# Side-chain substitutions in a minibinder against an actinomycete lipoprotein

The binder covered a mixed surface on its target, a lipoprotein with a Yx(FWY)xxD motif from Actinomycetes. A helical patch of threonine and alanines lay beside loops bearing phenylalanines and a valine, with an aspartate, a lysine and an asparagine offering polar contacts.

Target sequence: MGSTKFSGSRRAIIALSFFAAALVAPSAARAESGVTGHAMTGLAAEQVTVQTRQGPMGTYLTDGQGRSLYLFEADTAGTSTCVDTCAAAWPPVITTGTPQAGSGVTADKLKTVARPDGSMQVVYDSHPLYLFVKDAKAGDTNGQGVNAFGALWWLVAPTGEAITTR

Starting binder, a helical protein of 75 residues: DPEIEQQVEIAVIALEKLAERGDVGKLKKRRKKLTNKADLRIMRRVDKAVKAGDFERAARLYKRLERRQLRRAAQ

This is the structural model for those sequences.
């Protein structure tokens, strides 16, 4: 049996998206604010939220769906070096709007940086943030302490420091 | 060597994601950075297998390439 692992990306994490912020558009008109915010395209899906989660390694950052976020030790001061095959294993956290701070996250530490392909990656305390392809569900931390693509990968604390406990 | 095998597994998952979405340009960038002649030959075979949709062959060849690179780097 050749074993088919997830070859089709059907297992894409269709996460539970949501609806995080059902706010800005009423269902009828799309335009804008109040009345029109419900089904509008300016929905939360365009805004990335960074949240915190408690775990055995302490409090660490996640995205709005609870997926763990990592920093890459080879990155320097807001410069993302994980591209191409690296980014396929460690997808950068991309936003099309201003990233939002959930509870426990310091909003002044959230920024963005342009990647070579023009997309904007979320940065926290000078660390570009990434997901990890082996984290199948919220709360997975399979990237902690991984040595891959030339350097180590760590969960990030709300202080901005790497969590180096393994 | 478990650390090498972990890195190989992660690299193969990355290859599979790129191949599934047809993003061969990123594989070409990887090939352009290789300098060892045998590695280049293996990578050209990976590229061919991906273009032919033979993803099991592509994965086997890519594991060989990654093991070669990681073992060389550990020397």
């Amino acid at each position: 049996m050749g074993s088919t692992k997830f070859s089709g990306s059907r297992r894409a994490i269709i996460a539970l998206s949501f609806f995080a912020a059902a706010l800005v558009a009423p269902s009828a008109a799309r335009a804008e604010s109040g009345v029109t915010g419900h089904a509008m395209t300016g929905l939360a899906a365009e805004q990335v939220t960074v949240q915190t989660r408690q775990g055995p390694m302490g409090t660490y950052l996640t995205d709005g769906q609870g997926r763990s976020l990592y920093l890459f030790e080879a990155d320097t001061a807001g410069t993302s070096t994980c591209v191409d095959t690296c980014a396929a294993a460690w997808p950068p956290v991309i936003t099309t709007g201003t990233p939002q701070a959930g509870s426990g996250v310091t909003a002044d530490k959230l920024k963005t940086v342009a990647r070579p392909d023009g997309s904007m990656q979320v940065v926290y305390d000078s660390h570009p943030l990434y997901l990890f392809v082996k984290d199948a569900k919220a709360g997975d931390t399979n990237g902690q302490g991984v040595n891959a693509f030339g350097a180590l990968w760590w969960l990030v604390a709300p202080t901005g420091e790497a969590i180096t406990t393994r | 060597d478990p650390e090498i095998e972990q890195q190989v597994e992660i690299a193969v998952i990355a290859l599979e994601k790129l191949a599934e979405r047809g993003d061969v340009g990123k594989l070409k960038k990887r090939r352009k950075k290789l300098t060892n002649k045998a590695d280049l030959r293996i990578m050209r075979r990976v590229d061919k297998a991906v273009k032919a949709g033979d993803f099991e062959r592509a994965a086997r060849l890519y594991k060989r390439l990654e093991r070669r690179q990681l073992r060389r780097a550990a020397q």

All structures and binding effects described here, however plausible, were computed rather than measured.

Helix 1 of the binder supplied most of the interface, running from target N147, past F149 and the F132–K134 loop, to T85, A88 and A89. Each step altered the current lead, the best design up to that point.

## Step 1: D23Q/K63L

Neither D23 in helix 2 nor K63 in helix 4 touched the target steadily. Carrying D23Q/K63L, the binder was predicted to bind better than the starting design, and it became the current lead. The pose changed, but neither new residue made a lasting contact that would explain the gain.

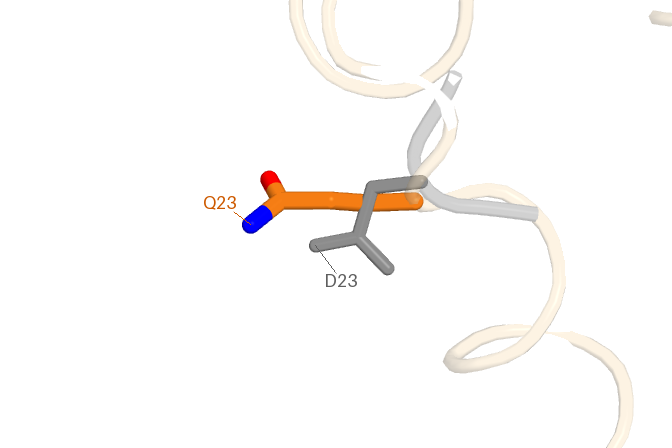
D23Q, with the old side chain gray and the new one orange; target residues, blue in these close-ups, are too distant to appear. Dashes in these pictures mark polar contacts in a single prediction; a bond that most other predictions lack is treated as absent in the text.

## Step 2: A11I

A11 in helix 1 had no steady partner. A11I probably improved binding, according to the prediction, and was kept. I11 packed against target F149, while the pose shifted and binder L15 drew back from target T85. The larger hydrophobic side chain apparently reached a ring that alanine could not.

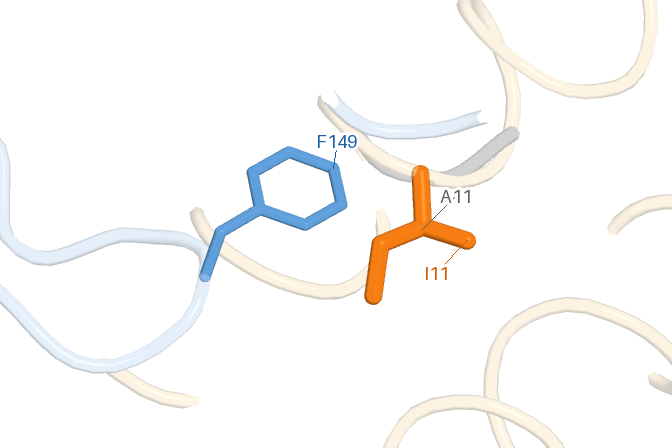
A11I beside target F149.

## Step 3: L18A/K26Y

L18 in helix 1 rested on target T85 and A88, and K26 in helix 2 on target D84. L18A/K26Y yielded a looser predicted binder and was dropped. A18 lost both contacts, and binder A14 left T85. Y26 touched D84 and T85, and both it and binder Y62 hydrogen-bonded to T85. The added bonds may not have repaid the lost packing.

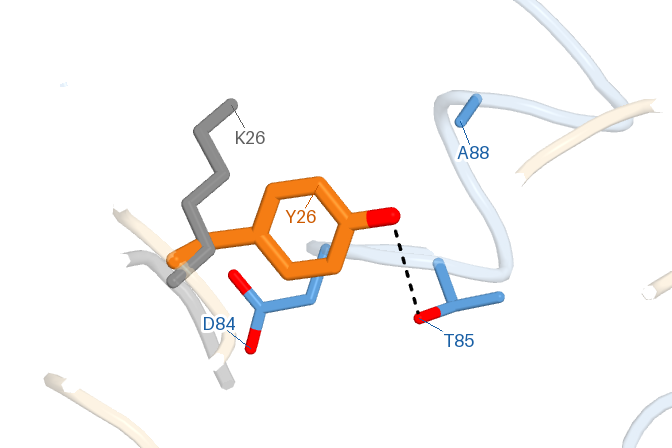
K26Y with target D84, T85 and A88.

## Step 4: K26V/E66A

K26 lay against target D84, and E66 in helix 4 against target F149. Carrying K26V/E66A, the binder was expected to bind like the current lead, which stayed. In a shifted pose, V26 still reached D84, whereas A66 lost F149. Neither original charge appeared essential.

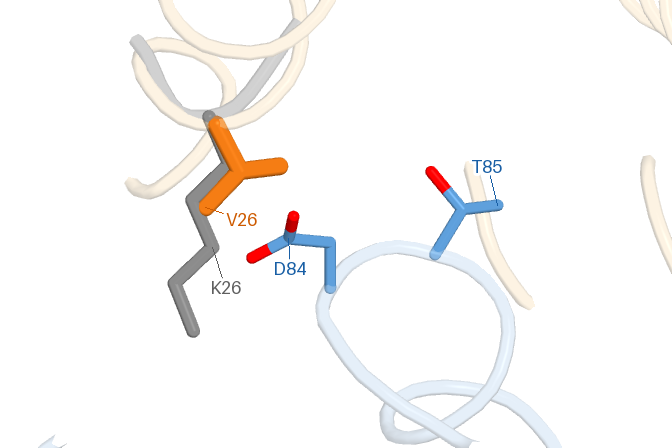
K26V with target D84 and T85.

## Step 5: A38E

A38 in helix 3 lay outside the interface. A38E probably made no difference to computed binding and was not adopted. The glutamate likewise found no partner on the target.

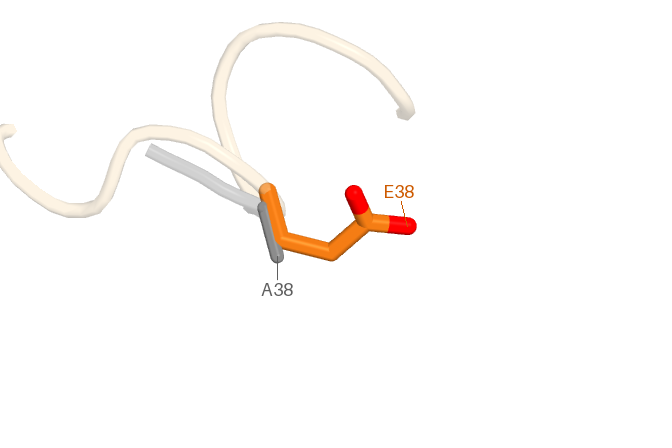
A38E, with no target residue near enough to draw.

## Step 6: R30L/Q69L

R30 in helix 2 and Q69 in helix 4 lacked stable target contacts. R30L/Q69L yielded a binder modelled as equivalent to the current lead and was set aside. The pose shifted, but neither leucine engaged the target.

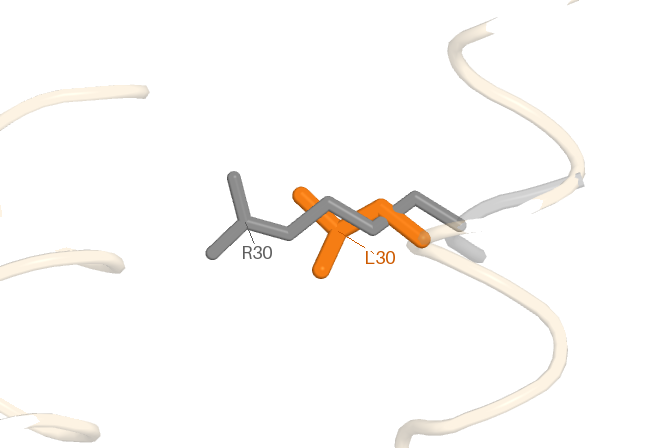
R30L, with the old binder overlaid on the new pose and no target residue nearby.

## Step 7: I10L/Y62F

I10 in helix 1 touched target F132 and F149, and Y62 in helix 4 touched target T85. Carrying I10L/Y62F, the binder was predicted to match the current lead, which was retained. L10 met F132 and target K134, and F62 stayed on T85. Binder L15 regained T85, while A14 lost target A89. Both substitutions roughly preserved size, which may explain the tolerance.

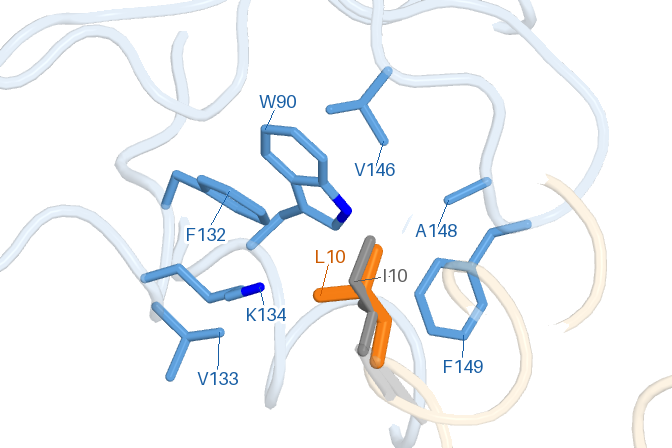
I10L among target residues including F132, K134 and F149.

## Step 8: L70Y

L70 in helix 4 leaned on target G150. L70Y probably left predicted binding unchanged and was not kept. Y70 packed against target F149 and G150 and hydrogen-bonded to their backbone, and binder Y62 bonded to target T85. The cost of stripping water from these polar groups may have cancelled the benefit.

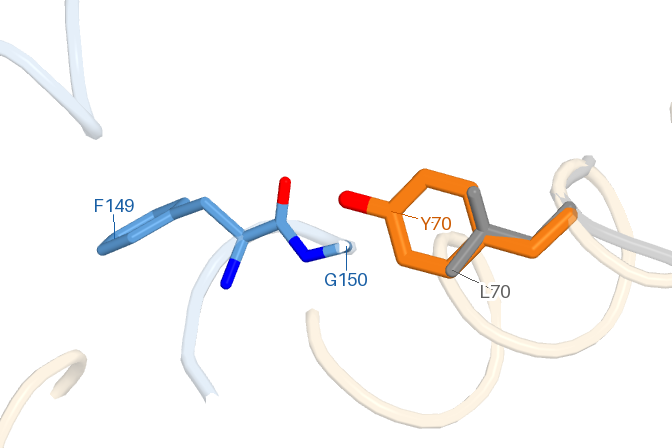
L70Y beside target F149 and G150.

## Step 9: I13F/L15S

In helix 1, I13 covered target V133 and K134, while L15 grazed target T85. I13F/L15S yielded a far looser predicted binder and was rejected. F13 kept both partners, but S15 had none. The pose shifted: binder Q7 gained target A148, A14 and L18 lost T85, and K26 lost target D84. Either the bulky ring or the small polar serine could have unseated the helix.

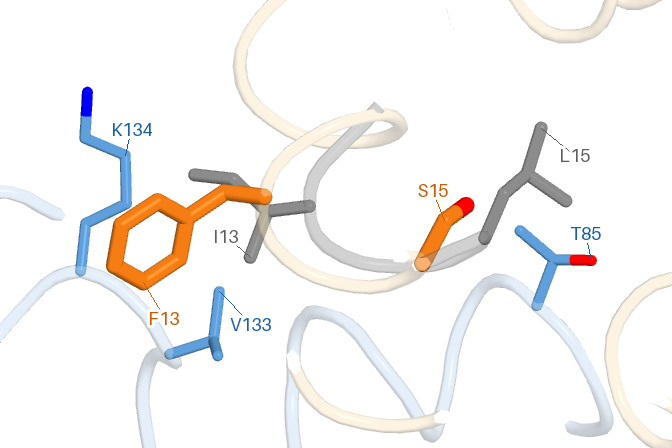
I13F/L15S with target T85, V133 and K134.

## Step 10: L40R/D47I

L40 and D47, both in helix 3, made no persistent target contact. Carrying L40R/D47I, the binder was predicted to bind better than the current lead and replaced it. R40 and I47 also stayed off the target, so their contacts did not explain the improvement.

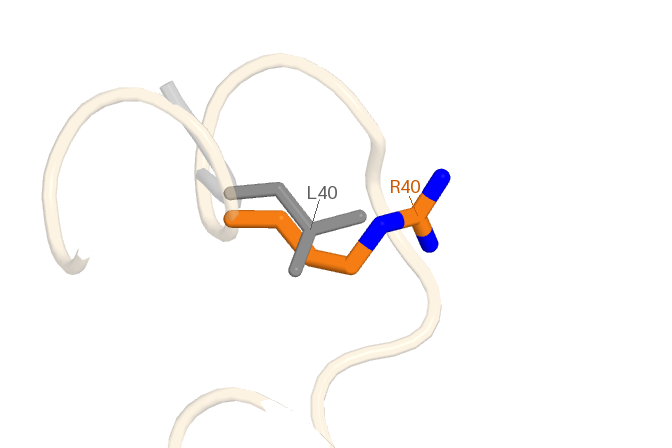
L40R, with no target residue within drawing range.

## Step 11: L18W/Y62N

L18 contacted target T85 and A88, and Y62 now spanned target T85 and F149. L18W/Y62N probably impaired binding in the model and was discarded. W18 traded T85 for target D84, and N62 hydrogen-bonded to T85 but lost F149. Binder R30 formed a salt bridge to D84 as K26 left it, Q7 gained target A148, and A14 lost T85. An oversized residue at 18 or the missing ring at 62 may have been responsible.

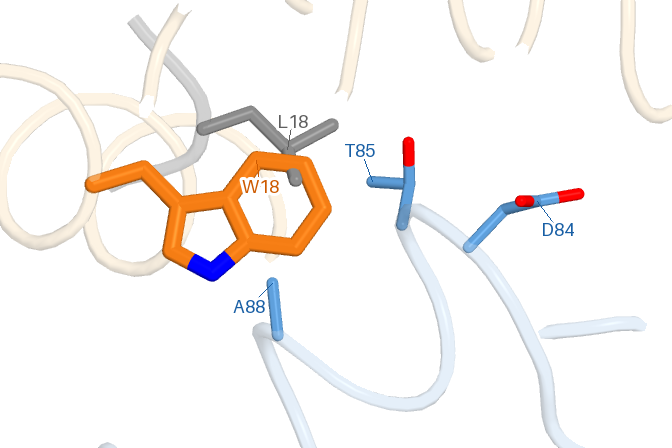
L18W with target D84, T85 and A88.

## Step 12: E3H/E66N

E3 in helix 1 packed against and hydrogen-bonded to target N147, and E66 rested on target F149. E3H/E66N yielded a looser computed binder and was not retained. H3 lost N147, N66 only brushed F149, and binder Y62 lost that ring. Since E66 had been replaceable in step 4, position 3 was the likelier cause, though it was not tested alone.

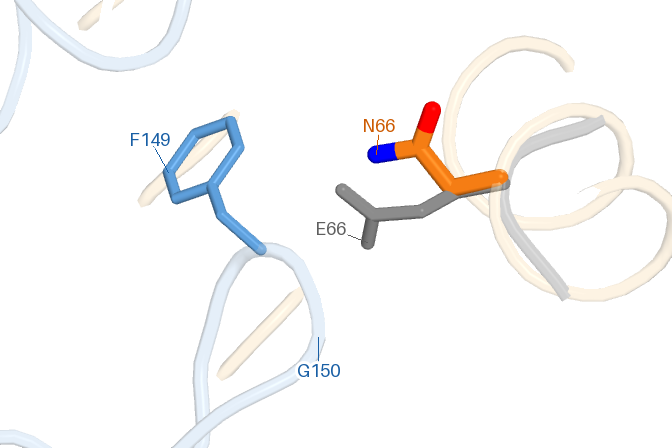
E66N near target F149 and G150.

## Step 13: I13L

I13 sat on target V133 and K134. Carrying I13L, the binder was expected to bind like the current lead, so isoleucine stayed. Leucine preserved both contacts, presumably because it offered the same hydrophobic volume.

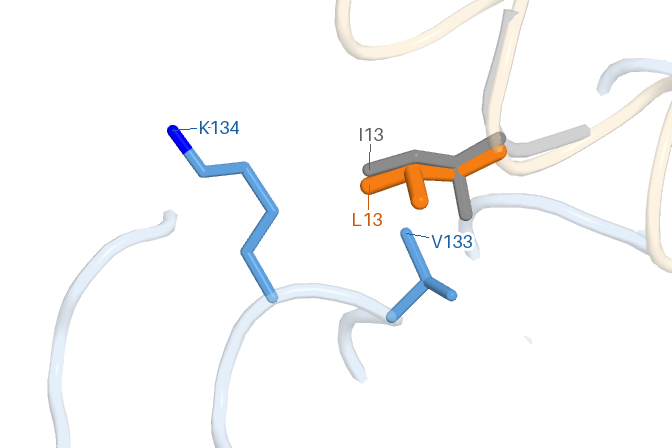
I13L against target V133 and K134.

## Step 14: E9Q/I10R

E9 in helix 1 formed a salt bridge with target K134, and I10 touched target F132. E9Q/I10R probably impaired binding severely, by prediction, and was rejected. No reliable pose emerged, so the new contacts were unknown. Removing a negative charge and adding a positive one near K134, at a hydrophobic site, was plausibly unfavorable.

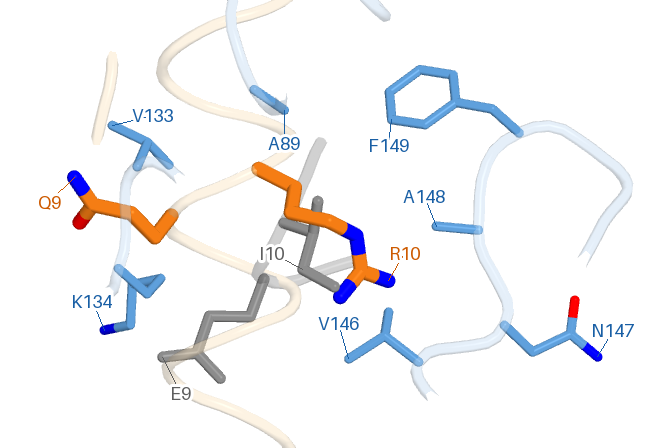
E9Q/I10R with target residues including V133, K134 and F149.

## Step 15: I10Y/L15M

I10 lay on target F132, and L15 on target T85. I10Y/L15M yielded a much looser modelled binder and was dropped. Y10 reached target F132, K134 and V146, and M15 kept T85, so no lost contact explained the result. Tyrosine may have been too large or polar for this site, although methionine could have contributed.

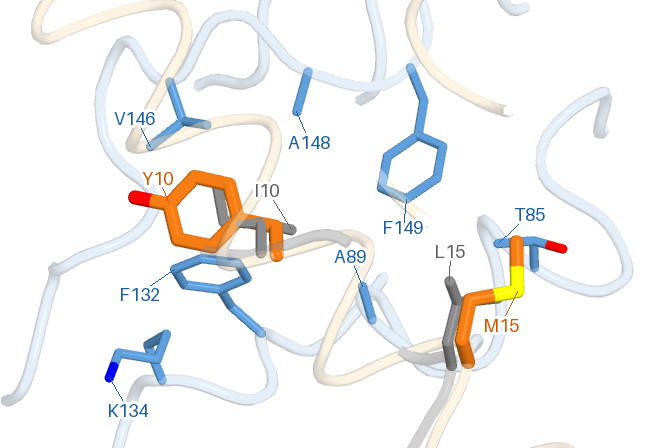
I10Y/L15M with target residues including T85, F132, K134 and V146.

## Step 16: L18F/L27V

L18 covered target T85 and A88, while L27 in helix 2 skimmed T85. Carrying L18F/L27V, the binder was predicted to bind far worse than the current lead, which stood. In a shifted pose, F18 kept both partners and added target D84, and V27 had none. The ring may have fitted poorly, or valine may have weakened packing within the binder.

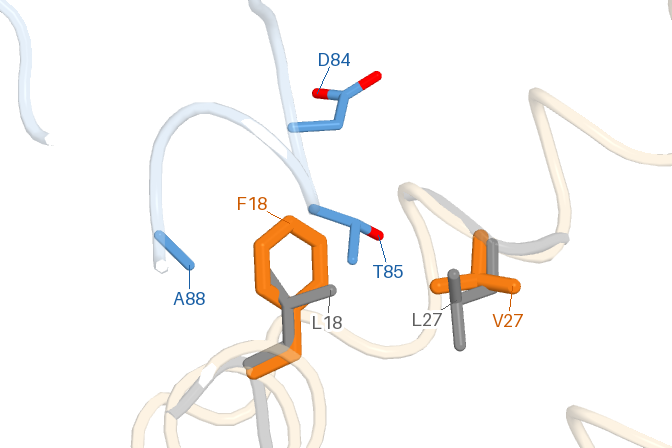
L18F/L27V with target D84, T85 and A88, the old binder overlaid on the new pose.

## Step 17: A14R/L27M

A14 in helix 1 nestled against target T85, A88 and A89, and L27 lightly touched T85. A14R/L27M probably caused a large loss of predicted binding and was discarded. The binder could not be placed with confidence. Arginine likely had no room where a methyl group had fitted, though its effect was not separated from that of L27M.

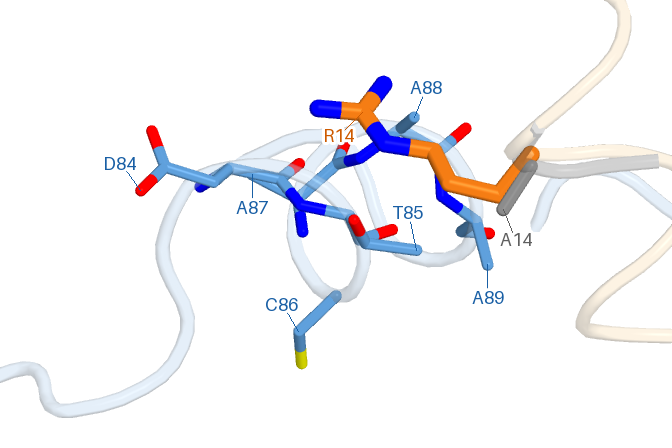
A14R overlaid on the earlier pose, with target residues D84 through A89.

## Step 18: I13V/L27K

I13 contacted target V133 and K134, and L27 just reached target T85. I13V/L27K yielded a far looser predicted binder and was rejected. V13 kept only V133, and K27 had no steady partner. As the pose shifted, binder A14 lost T85 and K26 lost target D84. Valine may have been too short, or lysine may have disturbed a hydrophobic position.

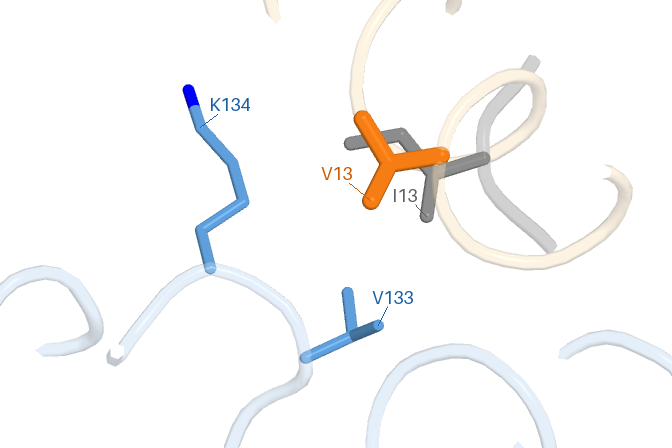
I13V beside target V133 and K134.

## The final design

The best design combined D23Q/K63L, A11I and L40R/D47I. It was predicted to bind far better than the start, with a confidently modelled interface.

Final sequence: DPEIEQQVEIIVIALEKLAERGQVGKLKKRRKKLTNKADRRIMRRVIKAVKAGDFERAARLYLRLERRQLRRAAQ

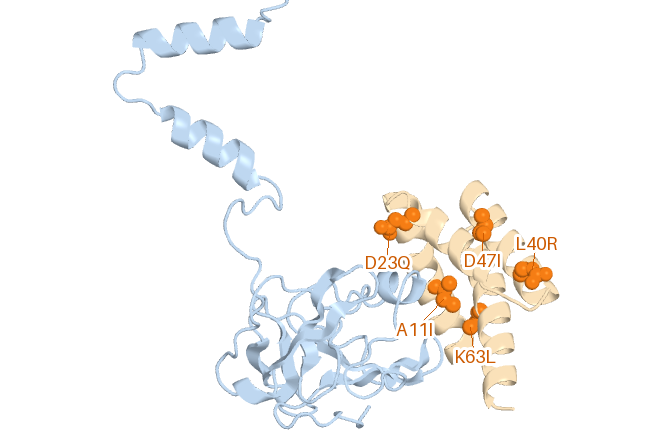
The final complex, with the target pale blue, the binder pale orange and side chains that differ from the start as orange spheres.

## What this target wants from a binder

The predictions favored a closely fitted aliphatic face on binder helix 1: isoleucine or leucine at 10 and 13 against the target's F132–K134 loop, alanine at 14 and leucines at 15 and 18 against its helical patch, and isoleucine at 11 against F149. Only the last was isolated as a gain.

Around this face, the favored design paired binder E3 and Q7 with target N147, and E9 with target K134. It kept an aromatic ring at binder position 62 and leucine at 27, whereas 26, 66 and 70 tolerated some change. Substitutions outside the interface also helped, for reasons the contacts did not reveal.

The predictions disfavored variants with arginine at 10 or 14, aromatic rings at 10, 13 or 18, smaller residues at 13, 15 or 18, or a replacement for L27, although each came paired with another substitution. Extra hydrogen bonds did not by themselves improve predicted binding.